A leucine on a helix, with acidic residues around it, lies at the heart of this binding site on a pyridoxamine 5'-phosphate oxidase N-terminal domain-containing protein. The binder is a nanobody. All structures and effects on binding described here come from a prediction model, not from laboratory measurement.

Target sequence: MLDVAPPVITPRGTKIEPSAGAPFEAVRVARDVLHTSRTAALATLDPVSGYPYTTATNIGIEPDGTPFFFAAGLTLHARNMETDARISVTLAPFGKGDALTLPRLTLVGRADRIGPDEVPLAIARYIARYPKAKLYLSLPDTRLYRLRTEGVQINGGPARNASNITPADLRTDLSGAEELMAAAESEATRLNAIKGEASRLAVLAGAKTGRWKITSIDPDGIDLASASDLARLWFAERVETLKQFEKALAQLLK

Starting nanobody: EVQLVESGGGLVQPGGSLTLSCAASGFTYSTLFMAWYRQAPGKKRELVAGIYGADVIIYMDSVKGRFTISRDNAKNSVYLQMNSLRAEDTAVYYCARITYDIGRNSYKGHWGQGTLVTVSS

Computed backbone of the complex, before any changes:
Amino acid sequence: MLDVAPPVITPRGTKIEPSAGAPFEAVRVARDVLHTSRTAALATLDPVSGYPYTTATNIGIEPDGTPFFFAAGLTLHARNMETDARISVTLAPFGKGDALTLPRLTLVGRADRIGPDEVPLAIARYIARYPKAKLYLSLPDTRLYRLRTEGVQINGGPARNASNITPADLRTDLSGAEELMAAAESEATRLNAIKGEASRLAVLAGAKTGRWKITSIDPDGIDLASASDLARLWFAERVETLKQFEKALAQLLK
Amino acid sequence: EVQLVESGGGLVQPGGSLTLSCAASGFTYSTLFMAWYRQAPGKKRELVAGIYGADVIIYMDSVKGRFTISRDNAKNSVYLQMNSLRAEDTAVYYCARITYDIGRNSYKGHWGQGTLVTVSS
């Protein structure tokens, strides 16, 4: 007799059109959506009825690409996650045009609560991205959760679904980049102090003009935020050292 | 090796002031988060104030308006100015440096030995 556990529900992709490229292009589109989406639709499971419960939250991104998000401890979704950690998260450019014509990223997995010693740094990273969060994140019932991703689905628009995209494809590989990562905060601070510099980088990433700040630097690129938008600038080649970073910036800002 | 050394604790009257200092060494200067924590007898260690980058500052509610965190990157130091001290501020105060540990894909904390602050009449 099989001991029946709930199935692990993971998205399966479909064939990608040859003109859109192999799974590599789908991975880039998925990572773009991941790094540039502010608000997530978060689905949790009600432990009494088993019904899905969907709400909104804003997401942060850890240096390795792991999403994390805020929930106040008294909310229904926080209580749901403490009983059944299975969640689904959808990221998309909500509110802009026909949603079915735009990229959508779905992540399924488990909510891992961030421990008390780590919560203050996670709050600081969240506020760097969402400065207005200072207004609500000082509350004693603040909780932050990592999404431990188990399945990924990227929809790139009509008839465009990826096959074989995995949680690992969304990760930023930090191995070998110890020098860059040790310097990342001071480099972001230095660049943010140069008038117009972060805004030029955001425009290079396709963003509109505005007041931008660098919020994160990793081996594959730079994350930026304004009051209302997020942007991601990809390096042409992976960066592991400060010398490589300086070279990449010089080439981008010529 | 990362070392954090706190100083500036002592005995003070209610309403008084103290400045805590933390000298940090043994790392390059790409620190994400420096913070002060405190632990009163019989209680869990709790965040008092933290500073991330140049301008993201976090305070616990009970110290807002009374305590100010600052940092001096040239000296690798972080400070906690404590004003209008109350008896409930009595605790051992710890300096902490919290960084992202690439090898573990998680956060890692380095802690000082602590400095005692006693507020009594």
């Amino acid at each position: 007799m099989l001991d029946v556990a709930p199935p692990v529900i993971t998205p399966r992709g479909t064939k990608i059109e040859p003109s859109a490229g192999a799974p590599f292009e789908a991975v880039r589109v998925a990572r773009d959506v991941l790094h540039t989406s502010r608000t997530a639709a978060l689905a949790t499971l009600d432990p009494v009825s088993g019904y899905p419960y969907t709400t909104a939250t804003n997401i942060g991104i850890e240096p390795d690409g792991t999403p994390f998000f805020f929930a106040a401890g008294l909310t229904l979704h926080a209580r749901n996650m403490e009983t059944d950690a299975r969640i689904s998260v959808t990221l998309a450019p909500f509110g802009k045009g026909d949603a079915l014509t735009l990229p959508r990223l779905t992540l399924v997995g488990r909510a891992d609560r961030i421990g008390p010693d780590e919560v203050p740094l996670a709050i600081a990273r969240y506020i760097a991205r969402y400065p207005k969060a200072k207004l609500y994140l000082s509350l004693p019932d603040t909780r932050l959760y990592r999404l431990r991703t188990e399945g990924v689905q990227i929809n790139g628009g009509p008839a465009r679904n990826a096959s074989n995209i995995t949680p690992a494809d969304l990760r930023t590989d930090l191995s070998g980049a110890e020098e860059l990562m040790a310097a990342a905060e001071s480099e972001a601070t230095r660049l943010n102090a140069i008038k117009g510099e972060a805004s030029r980088l955001a425009v290079l990433a396709g963003a509109k003009t505005g007041r931008w700040k660098i919020t994160s630097i990793d081996p594959d690129g730079i994350d930026l935020a304004s009051a209302s938008d997020l942007a991601r600038l990809w390096f042409a080649e992976r960066v592991e050292t400060l010398k490589q970073f300086e070279k990449a910036l010089a080439q981008l800002l010529k | 090796e990362v070392q954090l050394v706190e100083s500036g604790g002592g005995l003070v009257q209610p309403g008084g002031s103290l400045t805590l200092s933390c000298a940090a060494s043994g790392f390059t200067y790409s620190t994400l988060f420096m913070a002060w924590y405190r632990q009163a007898p019989g209680k869990k260690r709790e965040l008092v104030a933290g500073i991330y980058g140049a301008d993201v500052i976090i305070y616990m509610d009970s110290v807002k308006g009374r305590f100010t965190i600052s940092r001096d990157n040239a000296k690798n130091s972080v400070y906690l100015q404590m004003n209008s001290l109350r008896a409930e501020d009595t605790a051992v105060y710890y300096c902490a440096r919290i960084t992202y540990d690439i090898g573990r894909n998680s956060y890692k904390g380095h802690w000082g030995q602590g400095t005692l602050v006693t507020v009594s009449s």

Residues are numbered sequentially along each chain, without an antibody numbering scheme, which makes that target leucine L121. Each design adds one nanobody mutation to the parent, the best design so far.

## Design 1: position 31

The mutation is T to I at position 31, in CDR1, where the threonine only grazes target E185. Computed binding goes up, and I31 is carried forward. The isoleucine also just brushes E185, while framework W111 gains a contact with target D117. The local contacts do not explain the gain.

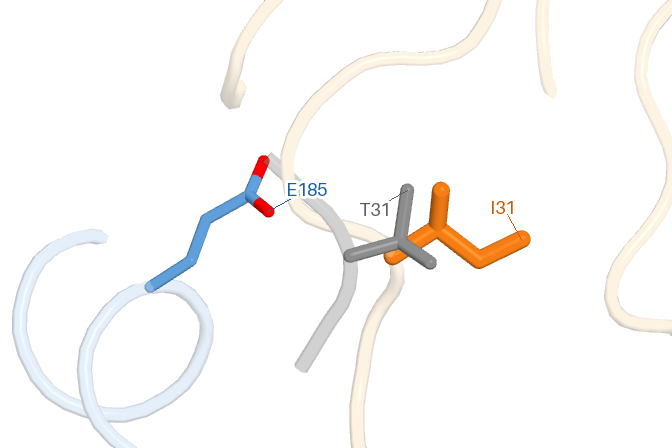
T to I at position 31, with the old side chain in gray, the new one in orange and target E185 in blue. Here and below, any dashes link polar atoms that lie close in one sampled model; the text counts only contacts that most of the models share.

## Design 2: position 29

Y to F at position 29 removes the hydroxyl from a CDR1 tyrosine lying against target E179, A182, A183 and L242. The design is far inferior by the score. It has no reliable bound structure, so a polar role for the hydroxyl is only a guess.

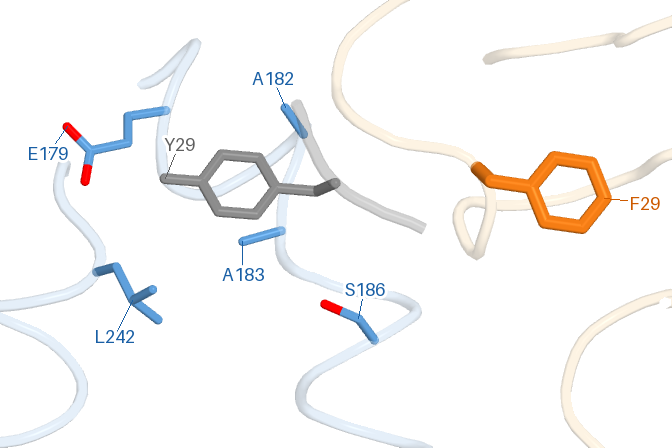
Y to F at position 29, overlaid on the parent's pose, with target E179, A182, A183 and L242.

## Design 3: position 58

In CDR2, I to F at position 58 replaces a side chain resting on target I123 and A124. Computed binding goes down sharply. The model cannot place this nanobody with confidence, perhaps because a rigid ring fits poorly where the smaller isoleucine meets the helix.

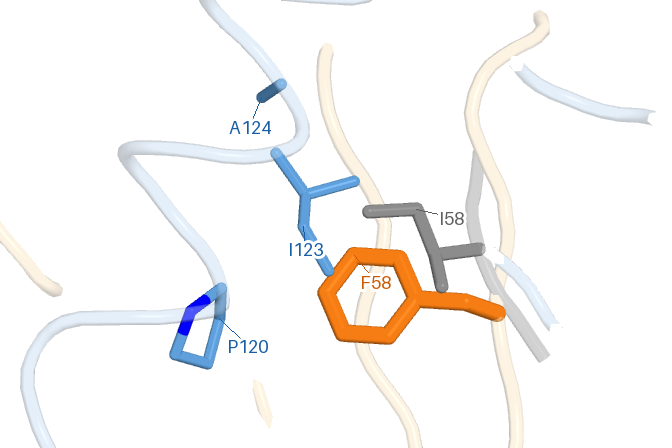
I to F at position 58, beside target P120, I123 and A124.

## Design 4: position 106

S to N at position 106 alters a CDR3 serine that only just reaches target R146. This design is predicted to bind more tightly and becomes the parent. The asparagine's contact with R146 is also marginal. Its longer polar side chain may suit the arginine, but no new bond confirms that here.

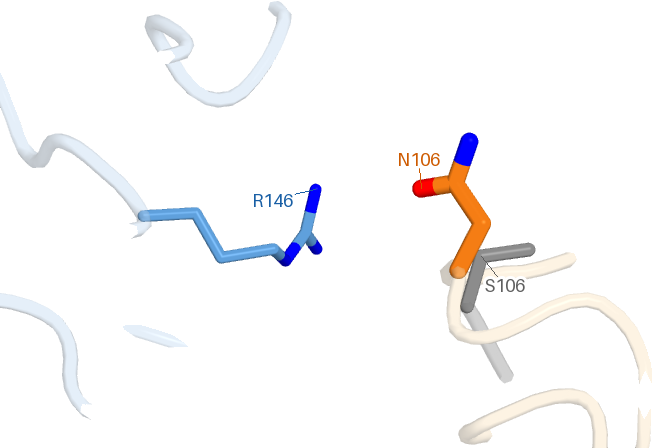
S to N at position 106, near target R146.

## Design 5: position 32

L to H at position 32 changes a CDR1 residue whose backbone hydrogen-bonds to target E185. The result is superior by the score, so H32 joins I31 and N106 in the parent.

The histidine hydrogen-bonds to E185, and a polar ring plausibly suits that carboxylate better than leucine does. Elsewhere, nanobody N105 gains a backbone hydrogen bond to target R146, while nanobody L47 and Y107 lose contact with target L139 and R146, respectively.

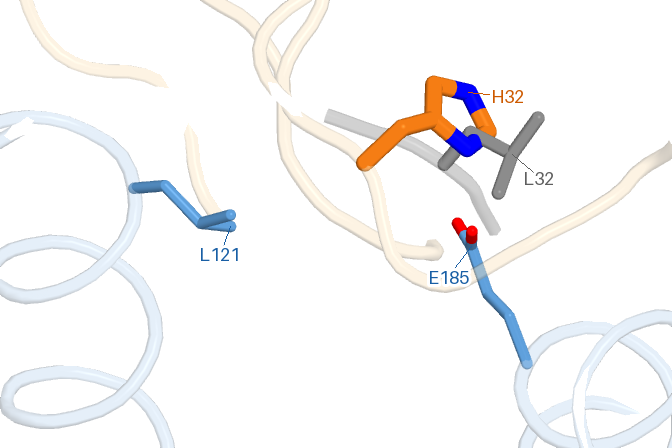
L to H at position 32, with target L121 and E185.

## Design 6: position 33

F to E at position 33 replaces a CDR1 ring that covers target P120, L121 and A124. The design is predicted to bind far more weakly. No dependable complex emerges, probably because the phenylalanine's close fit to this nonpolar patch is lost.

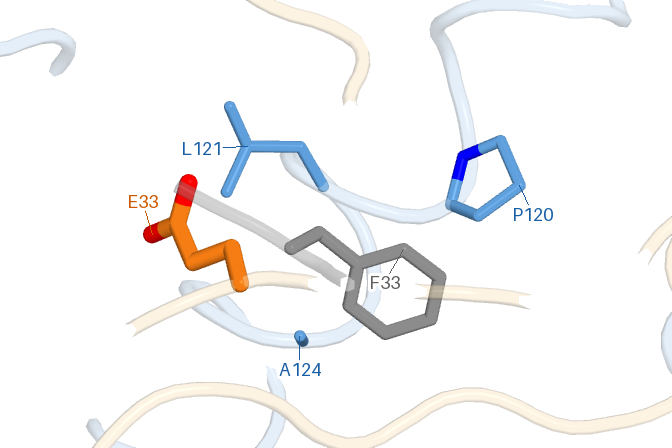
F to E at position 33, overlaid on the parent's pose, with target P120, L121 and A124.

## Design 7: position 106

N to S at position 106 restores the starting serine. In the current parent, the asparagine hydrogen-bonds to target R146. Computed binding goes down steeply, and N106 stays.

Serine hardly reaches R146, and the backbone bond from nanobody N105 to that arginine disappears too. Nanobody I58 and Y100 lose contact with target I127 and D64, respectively, although Y107 regains its contact with target R146. The loss exceeds the earlier gain, suggesting that asparagine matters more once H32 is present.

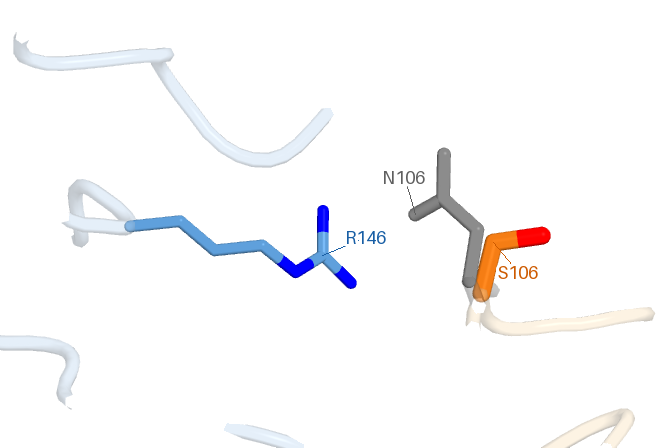
N to S at position 106, near target R146.

## Design 8: position 55

D to W at position 55 swaps out a CDR2 aspartate that forms a salt bridge with target K213. The design is inferior by the score. Tryptophan settles against target A128 and A188, but touching two small alanines apparently does not repay the lost charge pair.

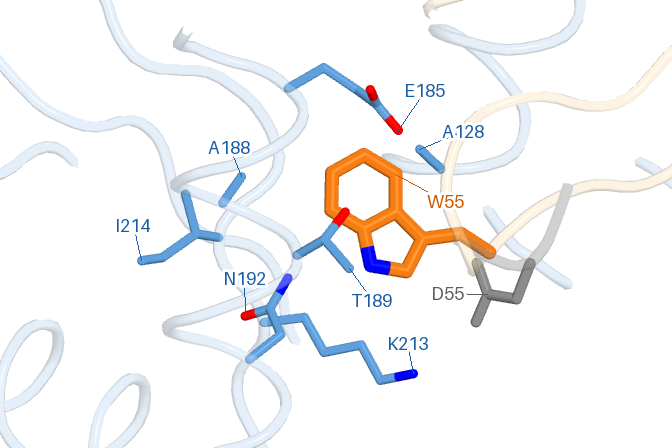
D to W at position 55, with target A128, A188 and K213.

## Design 9: position 107

In CDR3, Y to H at position 107 replaces a tyrosine that hydrogen-bonds to target E62 and lies against E62, I114, E118 and L121. Predicted binding is much weaker.

Histidine still touches target E118 and L121 and bonds to R146, but it gives up E62 and I114, likely because it is shorter. Nanobody Y29 also loses its packing against target A182, as does Y37 against target D117 and P120.

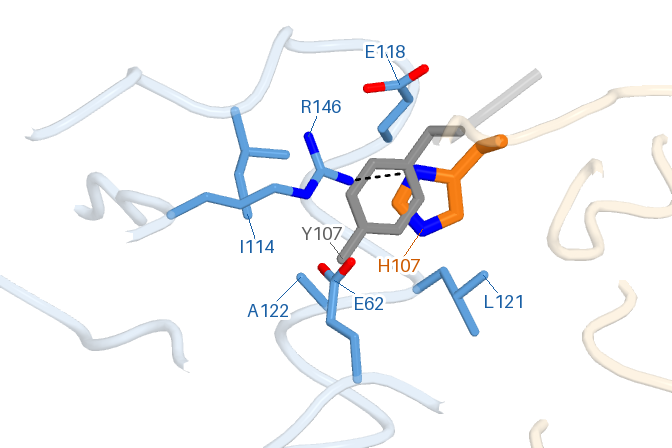
Y to H at position 107, among target E62, I114, E118, L121 and R146.

## Design 10: position 33

F to R at position 33 puts a long, positive side chain where the ring meets target P120, L121 and A124. By the score, this is far inferior to the parent. The model finds no convincing placement, and the nonpolar patch seems to accept neither charge.

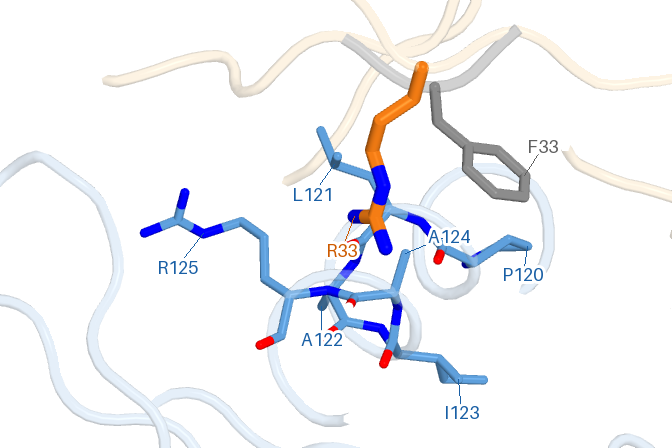
F to R at position 33, overlaid on the parent's pose, with target P120 through R125.

## Design 11: position 52

Y to R at position 52 changes a CDR2 tyrosine that lies along target L121, A124 and R125 and hydrogen-bonds to R125. Computed binding goes down a long way. The bound arrangement is uncertain, but arginine would remove the ring's packing and bring a like charge near R125.

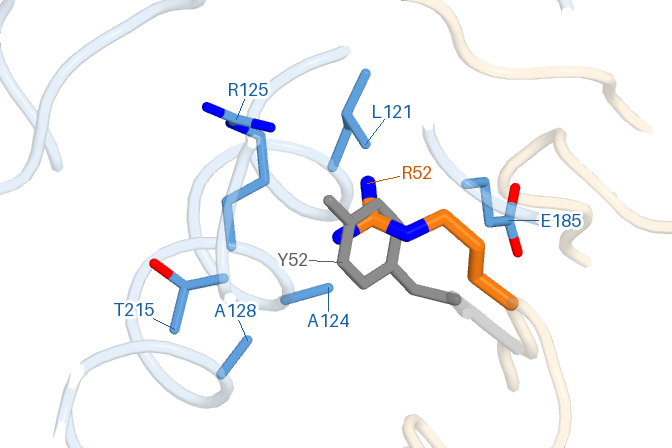
Y to R at position 52, overlaid on the parent's pose, with target L121, A124 and R125.

## Design 12: position 53

G to I at position 53 adds a side chain where the CDR2 backbone hydrogen-bonds to target E185. The design is predicted to bind more weakly. Isoleucine touches E185 without that bond, and nanobody I58 loses contact with target A124, I127 and L139. The added bulk may shift the loop.

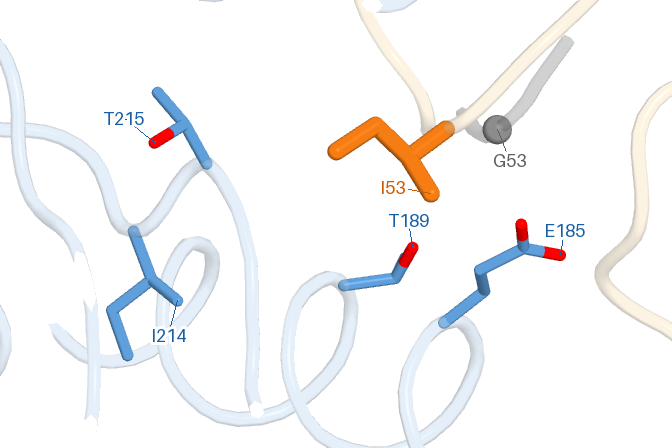
G to I at position 53, with target E185, T189, I214 and T215.

## Design 13: position 33

F to W at position 33 enlarges the aromatic group on target P120, L121 and A124. Computed binding goes down markedly. Tryptophan touches the same three residues, while nanobody Y37 loses target P120. That small change hardly explains so large a drop, though the space may be too tight for a double ring.

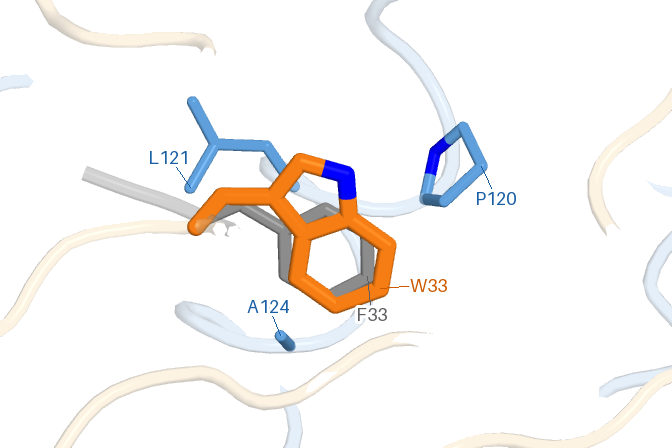
F to W at position 33, against target P120, L121 and A124.

## Design 14: position 100

Y to E at position 100 replaces a CDR3 tyrosine that contacts target E62, P63, D64 and L174 and hydrogen-bonds to D64. The design scores as far inferior. It yields no trustworthy complex. Lost ring packing is a likely cause, possibly compounded by repulsion from the two target carboxylates.

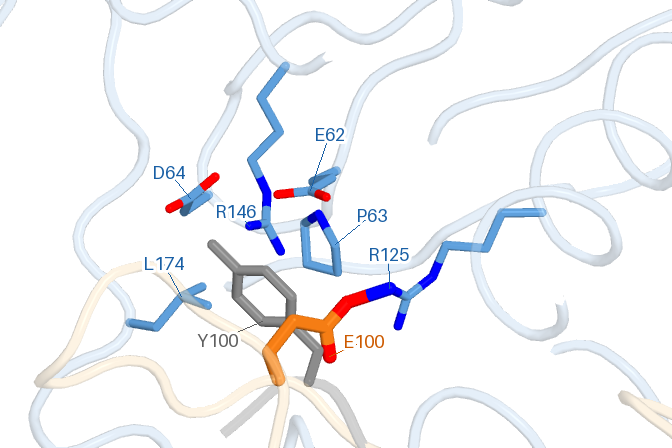
Y to E at position 100, overlaid on the parent's pose, with target E62, P63, D64 and L174.

## Design 15: position 100

Y to K at position 100 places a positive charge where the tyrosine meets target E62, P63, D64 and L174. This nanobody is predicted to bind much more weakly. Its placement is also unresolved. Since both charges fare badly, the tyrosine's shape and hydrogen bond probably matter more than charge matching.

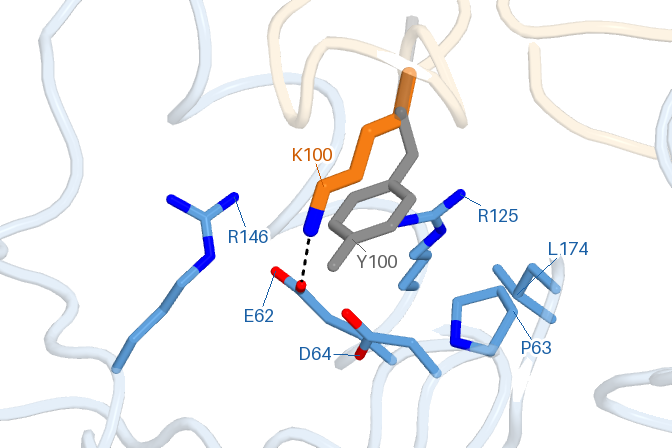
Y to K at position 100, overlaid on the parent's pose, with target E62, P63, D64 and L174.

## Design 16: position 33

F to H at position 33 offers a smaller, polar ring in place of the one on target P120, L121 and A124. Computed binding goes far down, and the model settles on no reliable complex. Taken together, the mutations here suggest that the patch needs both the size and the nonpolar character of phenylalanine.

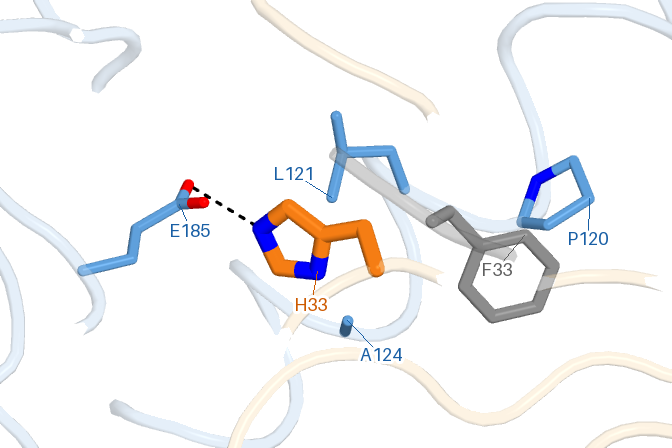
F to H at position 33, overlaid on the parent's pose, with target P120, L121, A124 and E185.

## The resulting nanobody

Design 5 is the best overall. It carries T to I at position 31, L to H at position 32 and S to N at position 106, and it is predicted to bind far more tightly than the start. In its confidently modelled complex, I31 rests against target P63.

Final sequence: EVQLVESGGGLVQPGGSLTLSCAASGFTYSIHFMAWYRQAPGKKRELVAGIYGADVIIYMDSVKGRFTISRDNAKNSVYLQMNSLRAEDTAVYYCARITYDIGRNNYKGHWGQGTLVTVSS

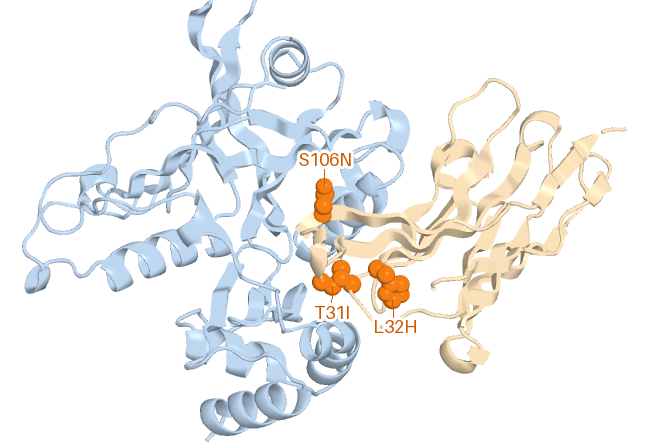
The whole final complex, with the target in pale blue, the nanobody in pale orange and the mutated side chains as orange spheres.

## What this target wants

On the target helix around L121, the predictions favor closely fitted nonpolar and aromatic side chains: phenylalanine at nanobody position 33, tyrosine at 52 and isoleucine at 58. They also favor tyrosines at 100 and 107, which combine packing with hydrogen bonds to target D64 and E62, respectively. Tyrosine at 29 and isoleucine at 31 are preferred for less clear reasons.

Around this core, the target's charges are best met by polar partners: nanobody H32 and the G53 backbone for E185, nanobody D55 for K213, and nanobody N106 for R146. The predictions argue against replacing the rings at 33, 52 or 100 with charges, adding bulk at 33, 53 or 58, shrinking the rings at 33 or 107, and trading the salt bridge at 55 for nonpolar contact.